# Designing a nanobody against a TfoX/Sxy family protein

The target is a TfoX/Sxy family protein from Pseudorhodobacter sp.

Target sequence: MAYNEDALQLLRNDLAALPVVEKKMFGALCFMLHGNMLCGAQPNGALFRTSPDDYATALAIAGASPMCMGKDRQMKGFVECDMDALQDDTQRAAFLSLSLSFVNSLPPK

Starting nanobody, numbered sequentially: QVQLQESGGGLVQAGGSLRLSCAASGRTFSMQSKGWFRKAPGKEREFVAAINLKSGTTYYADSVKGRFAFSRDNAKNTVYLQMNSLKPEDTAVYYCVAGFFLRISGKFEPVLAYWGQGTQVTVSS

The two are predicted to dock like this:
């Protein structure tokens, strides 16, 4: 199992009233909204998908870090969140709000 | 460009019933959550009920559980709140809300939400 069970349970509870579907992808458990990845549980926290316009805002949330691909390459629009930040209600809601704002703007898949 | 129109409010004696309706129009009613919040004078806005539109699962505040029932008519793009056994404490302006309902530590938080104008419910002794 490649994801944190506490992170998964927090996100499940937060998203319980939304029409999301869970999907295993790349060793993580991701929440899909109308076929688009919203966020996911990772081994040490969570991953949030944001718009290019909101990326800097998401990175400014305490406990946020870039998702990197290889050396020094940031995956813009993807923000990692450690467990301390994820457990804070205000920080977690802020990440989720930014992710929902972006994914809601996308066409369904 | 979302319009939510509540109706069905009014004055009723304690123990009575009312059914609130919320008709939706515009482009924002595509498949999110719908719900009801209420605001009494001098109190913070309070969650009343919500529905997950995919599963049909309903959620209620403890203060209304067993007395209020949420329902919907997808063909009319309308949701309803049946309120039975009304108490003076239920007196409030009731708002229909459409958007994403997060449940942060057990509390429902609407995000990207559109709110109706509200309908007054007054329950007298």

All structures and outcomes here are computed rather than measured, so experiments might disagree.

## Variant 1

Problem: The baseline, meaning the best design so far, is the starting nanobody. In its CDR3, F100 packs against target L18, L33, L100 and N104, while V111 grazes target S97 and L100. Are F100W and V111Y bad news for predicted binding?

Solution: No, neither good nor bad, so the baseline stays. W100 reaches target P19 and H34 and hydrogen-bonds to N104, while Y111 rests on target S97 and L100. Larger rings apparently fit, but the added contacts bring no net gain.

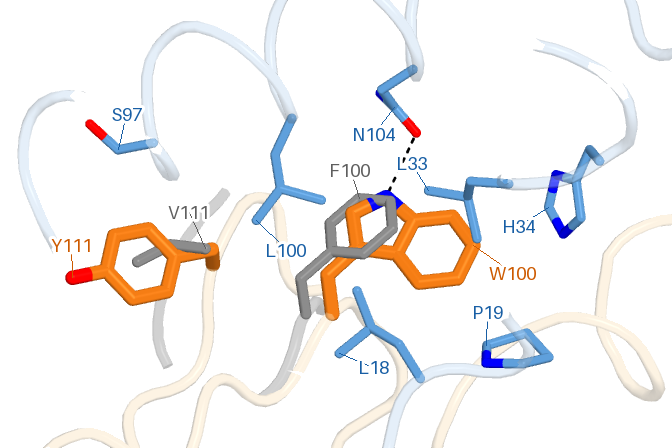
F100W and V111Y near target L33, S97 and L100, with old side chains gray, new ones orange and target residues blue. The close-ups each come from a single predicted structure, whose polar contacts are dashed; the text follows the consensus of the predictions, so the two can differ.

## Variant 2

Problem: In CDR3, R103 shares a backbone hydrogen bond with target D14, and S105 hydrogen-bonds to target D89. Is the R103N, S105Y variant predicted to bind more tightly than the baseline?

Solution: No, less tightly. N103 keeps its backbone bond and adds one to target N13, but Y105 merely leans on target D89. Losing that hydrogen bond, or a positive charge near acidic residues, may be the cost.

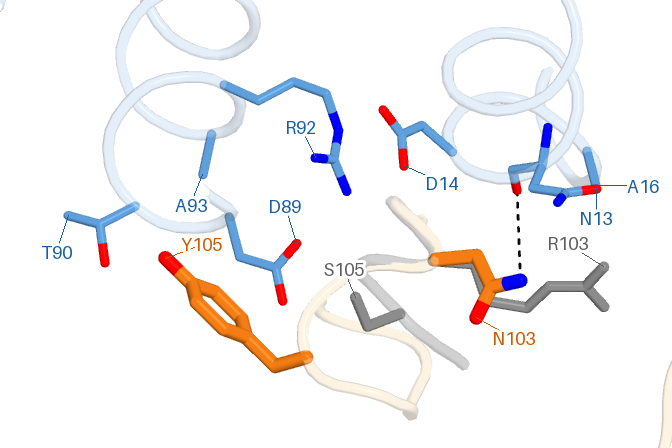
R103N and S105Y near target N13, D14 and D89.

## Variant 3

Problem: CDR3's L102 packs against target L96 and L100, and I104 against target D14, D89 and A93. Are L102S and I104V predicted to be deleterious to binding?

Solution: Yes, severely; no reliable binding arrangement emerges. Both side chains shrink and one turns polar, probably leaving hydrophobic target surface uncovered.

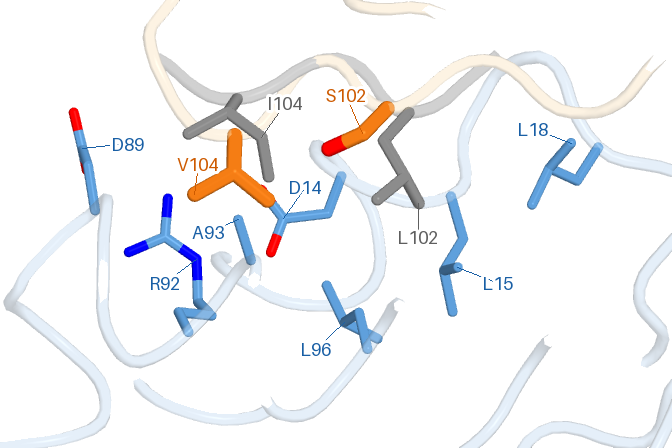
L102S and I104V overlaid on the baseline pose, near target D14, A93 and L96.

## Variant 4

Problem: CDR2's Y59 hydrogen-bonds to the backbone of target A16 and touches A17. L102 lies against target L96 and L100. Do Y59S and L102Y spell bad news for predicted binding?

Solution: Yes, very bad news: the model cannot place the binder confidently. Serine may be too short to reach target A16, and tyrosine too bulky for leucine's site.

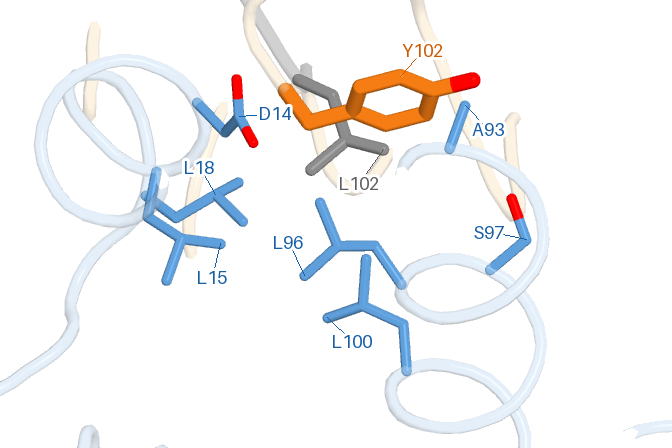
L102Y overlaid on the baseline pose, near target L18, L96 and L100.

## Variant 5

Problem: Binder F100 covers target L18, L33, L100 and N104, and CDR3's L112 meets target L100, S101 and N104. With F100T and L112G, is binding predicted to be tighter?

Solution: No, far weaker, with no dependable pose. Together the mutations probably strip too much nonpolar cover from around target L100.

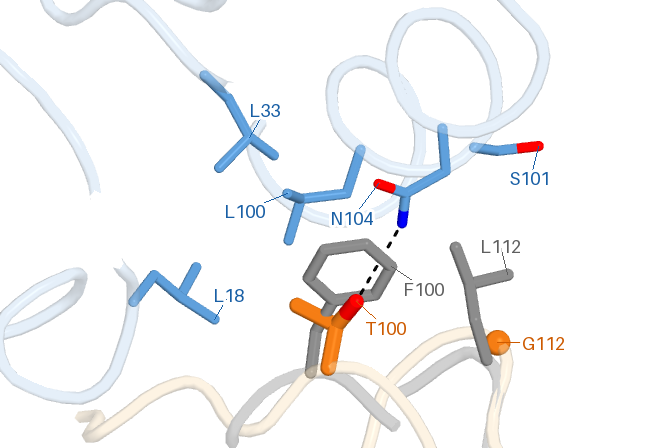
F100T and L112G with target L18, L33, L100 and N104.

## Variant 6

Problem: Binder F100 sits on target L18, L33, L100 and N104, while V111 only brushes target S97 and L100. Are F100Y and V111Q deleterious to predicted binding?

Solution: No, they are advantageous, and this becomes the baseline. Y100 preserves the ring's packing and hydrogen-bonds to target H34 and N104. Q111 bonds to target S97 and rests on L100. Adding polar partners while keeping the packing may help, though neither mutation is tested alone.

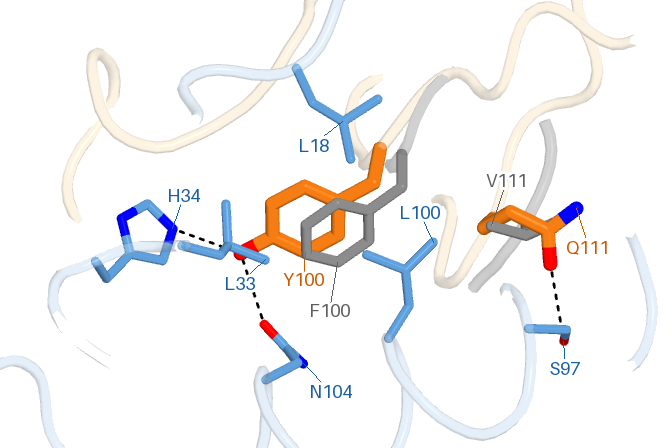
F100Y and V111Q near target H34, S97, L100 and N104.

## Variant 7

Problem: Binder Y100 packs on target L18, L33 and L100 and bonds to H34 and N104. Its neighbor F101 skims target D14, A17 and L18. Are Y100R and F101S bad news for predicted binding?

Solution: Yes, very bad; no convincing complex forms. Charged arginine likely suits the leucine patch poorly, and losing F101's ring might also unsettle the loop.

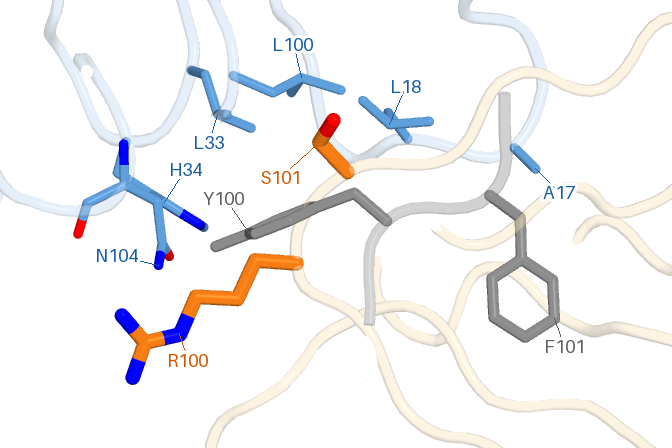
Y100R and F101S overlaid on the baseline pose, near target L18, L33 and L100.

## Variant 8

Problem: CDR2's K54 touches target P19, while Q111 bonds to target S97 and packs on L100. Does the K54S, Q111L variant bind more tightly in the model?

Solution: No, about as tightly, and the baseline stays. S54 still touches target P19, and L111 rests on target S97. The hydrogen bonds from binder 111 to target S97 and from binder Y100 to target H34 both vanish, suggesting neither is essential.

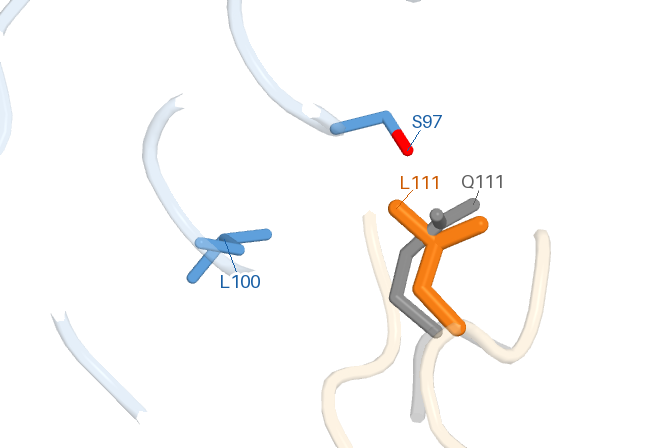
Q111L beside target S97 and L100.

## Variant 9

Problem: Binder L102 contacts target L96 and L100, while CDR3's F108 lightly touches target A17. Are L102F and F108M predicted to be deleterious?

Solution: Yes, strongly, leaving no trustworthy pose. Phenylalanine is hydrophobic like leucine, so shape may matter at 102, although F108M could contribute.

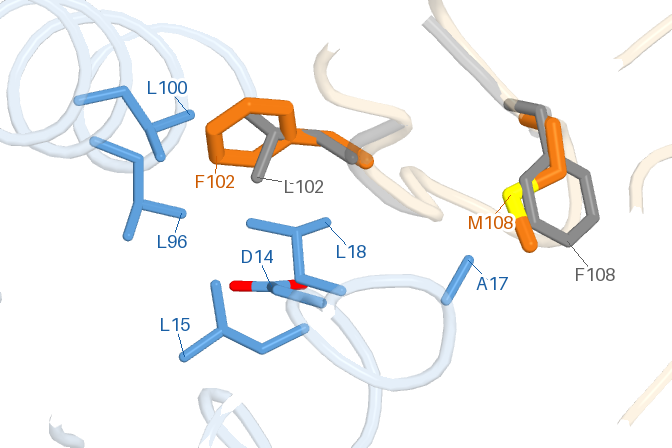
L102F and F108M overlaid on the baseline pose, near target A17, L96 and L100.

## Variant 10

Problem: CDR1's R27 has no consistent target contact, whereas L102 nestles against target L96 and L100. Are R27S and L102H bad news for predicted binding?

Solution: Yes, very bad news; the binder's placement becomes uncertain. Since R27 lies outside the interface, the likelier cause is histidine's polar ring among the target's leucines.

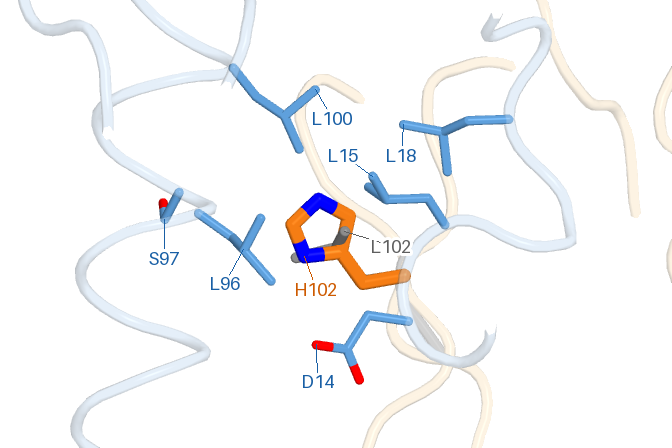
L102H overlaid on the baseline pose, near target L18, L96 and L100.

## Variant 11

Problem: Binder R27 makes no lasting contact, while Y59 packs on target A16 and A17 and bonds to A16's backbone. Is the R27E, Y59L variant expected to bind more tightly?

Solution: No, less tightly. E27 also stays clear of the target, and L59 only grazes target A17. Leucine has no hydroxyl, so the lost hydrogen bond and packing plausibly explain the decline.

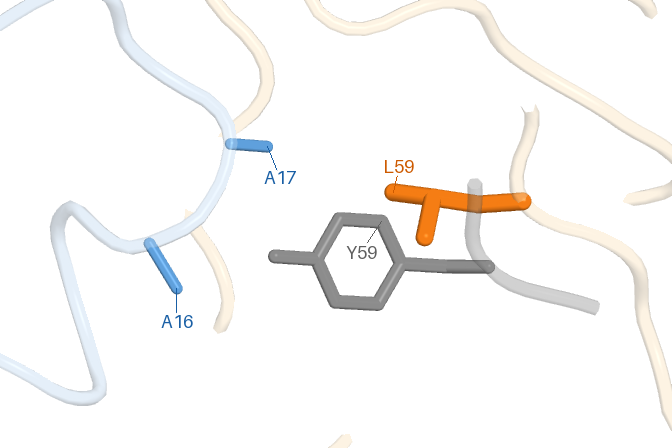
Y59L beside target A16 and A17.

## Variant 12

Problem: CDR1's M31 touches target H34 and makes a backbone hydrogen bond to it. L112 packs on target L100 and N104. Are M31Y and L112F deleterious to predicted binding?

Solution: No, they are advantageous, and both enter the baseline. Y31 keeps the backbone bond and spreads across target L33, H34 and P108, while F112 covers target L100 and S101. Broader aromatic packing seems to outweigh the loss of binder Y59's contact with target A17 and binder Y100's bond to target H34.

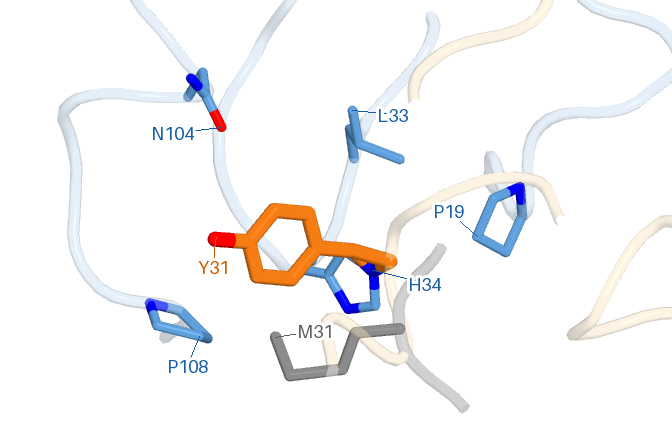
M31Y near target L33, H34 and P108.

## Variant 13

Problem: Binder Y31 spans target L33, H34 and P108, and L102 meets target L96 and L100. Are Y31L and L102F bad news for predicted binding?

Solution: Yes, very bad. L31 loses the backbone bond and only brushes target P19 and H34. F102 adds contacts with target L15 and L18, but more contacts need not mean a better fit. Lost packing at 31 and crowding at 102 could both contribute.

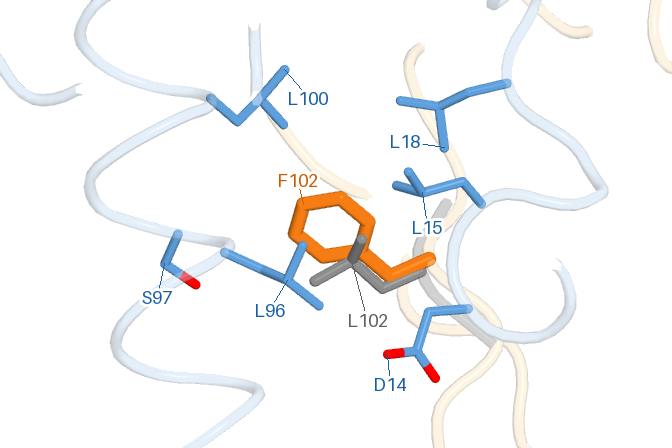
L102F among target L15, L18, L96 and L100.

## Variant 14

Problem: Neither K107 nor A113 in CDR3 steadily contacts the target. Is the K107S, A113P variant predicted to bind more tightly than the baseline?

Solution: No, far less tightly, with no credible pose. Contacts do not explain this; proline may restrict the backbone and distort CDR3.

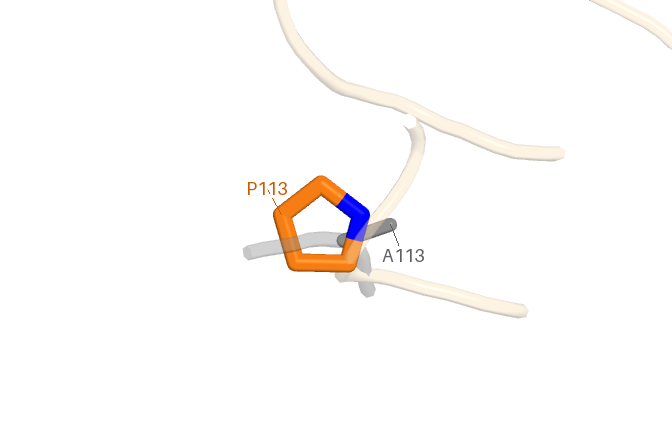
A113P overlaid on the baseline pose, with no target residue close enough to draw.

## Variant 15

Problem: CDR1's S33 touches target A17 and hydrogen-bonds to its backbone, while CDR2's I51 just grazes that residue. Are S33I and I51L predicted to be deleterious?

Solution: Yes, severely. Neither new residue keeps a steady target contact. Isoleucine lacks serine's hydroxyl, and its bulk may push the target loop away.

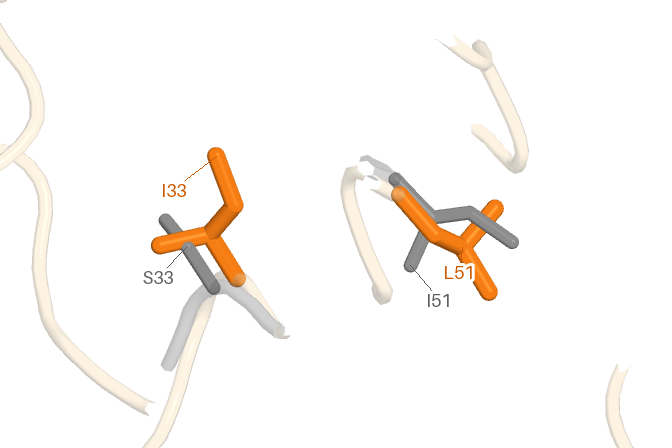
S33I and I51L with the old binder overlaid on the new pose, and no target residue close enough to draw.

## Variant 16

Problem: Binder Y31 packs on target L33, H34 and P108, and S105 bonds to target D89. Do Y31G and S105H mean bad news for predicted binding?

Solution: Yes, bad news. G31 retains the backbone bond to target H34, H105 still bonds to target D89, and binder R103 gains a bond to target N13. With those bonds in place, the missing tyrosine packing is the likelier cause.

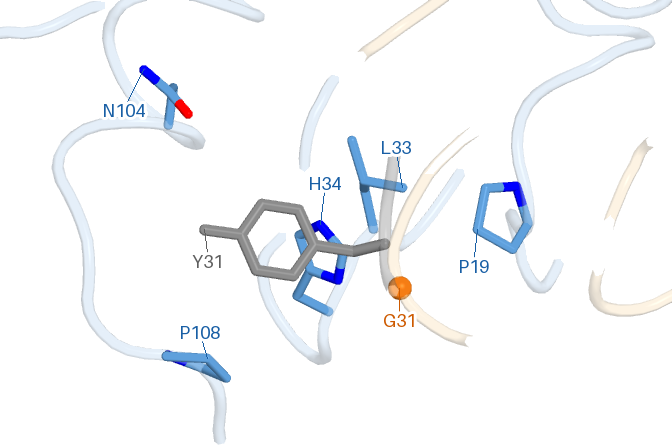
Y31G near target L33, H34 and P108.

## Variant 17

Problem: Binder L102 rests on target L96 and L100, and S105 hydrogen-bonds to target D89. With L102Y and S105R, is binding predicted to be tighter?

Solution: No, much weaker, and the pose is unresolved. Arginine could in principle pair with target D89, but any benefit is probably overwhelmed by tyrosine's poor fit at 102.

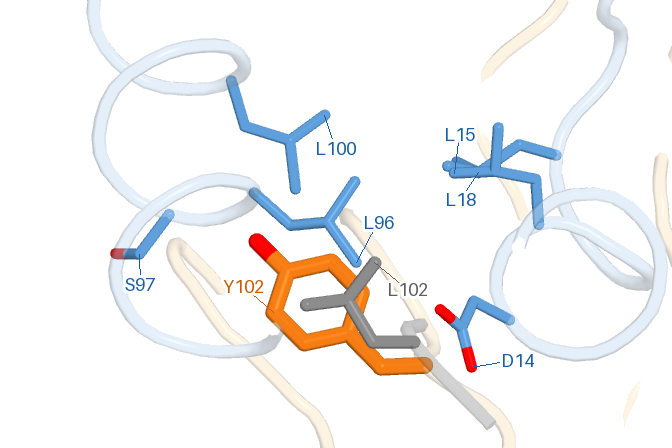
L102Y overlaid on the baseline pose, near target L18, L96 and L100.

## Variant 18

Problem: Binder F101 lightly contacts target D14, A17 and L18, while L102 packs on target L96 and L100. Are F101Q and L102R deleterious to predicted binding?

Solution: Yes, strongly; no reliable complex emerges. Replacing adjacent hydrophobic residues with polar and charged ones likely mismatches the target's leucine-rich surface.

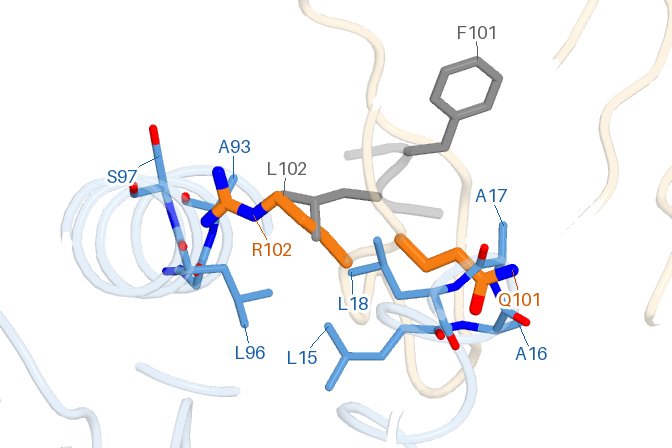
F101Q and L102R overlaid on the baseline pose, near target A17, L18 and L96.

## What the target wants from a binder

The best design is variant 12, which carries M31Y, F100Y, V111Q and L112F and has a confidently modelled interface.

Final sequence: QVQLQESGGGLVQAGGSLRLSCAASGRTFSYQSKGWFRKAPGKEREFVAAINLKSGTTYYADSVKGRFAFSRDNAKNTVYLQMNSLKPEDTAVYYCVAGYFLRISGKFEPQFAYWGQGTQVTVSS

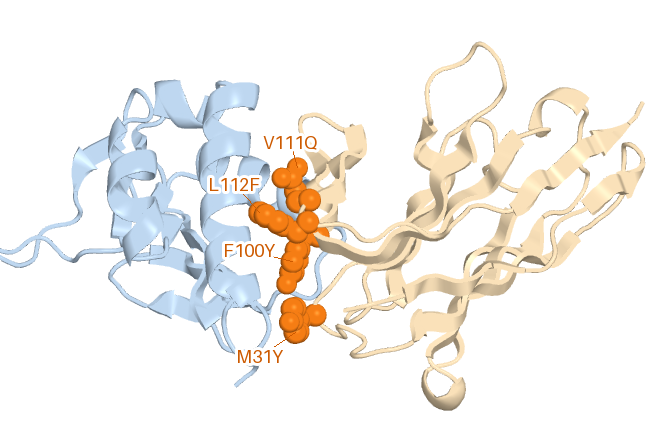
The final complex, with the target pale blue, the binder pale orange and side chains that differ from the start as orange spheres.

The predictions favor hydrophobic cover over target L18, L33, L96 and L100: an aromatic ring at binder 100, leucine at 102 and a large nonpolar residue at 112, with I104 against target A93. Every variant replacing L102 fares far worse, though each carries a second mutation. Binder Y31 extends the cover to target H34 and P108.

Around this core, they favor hydrogen bonds from binder S33, N52 and Y59 to the backbone of target A16 to L18, from R103's backbone to target D14, and from binder 105 to target D89. Binder positions 54 and 111 appear more forgiving.

The predictions argue against charge or lost bulk in the core, rings at binder 102, removing the hydroxyl at 33 or 59 and, more tentatively, proline at 113.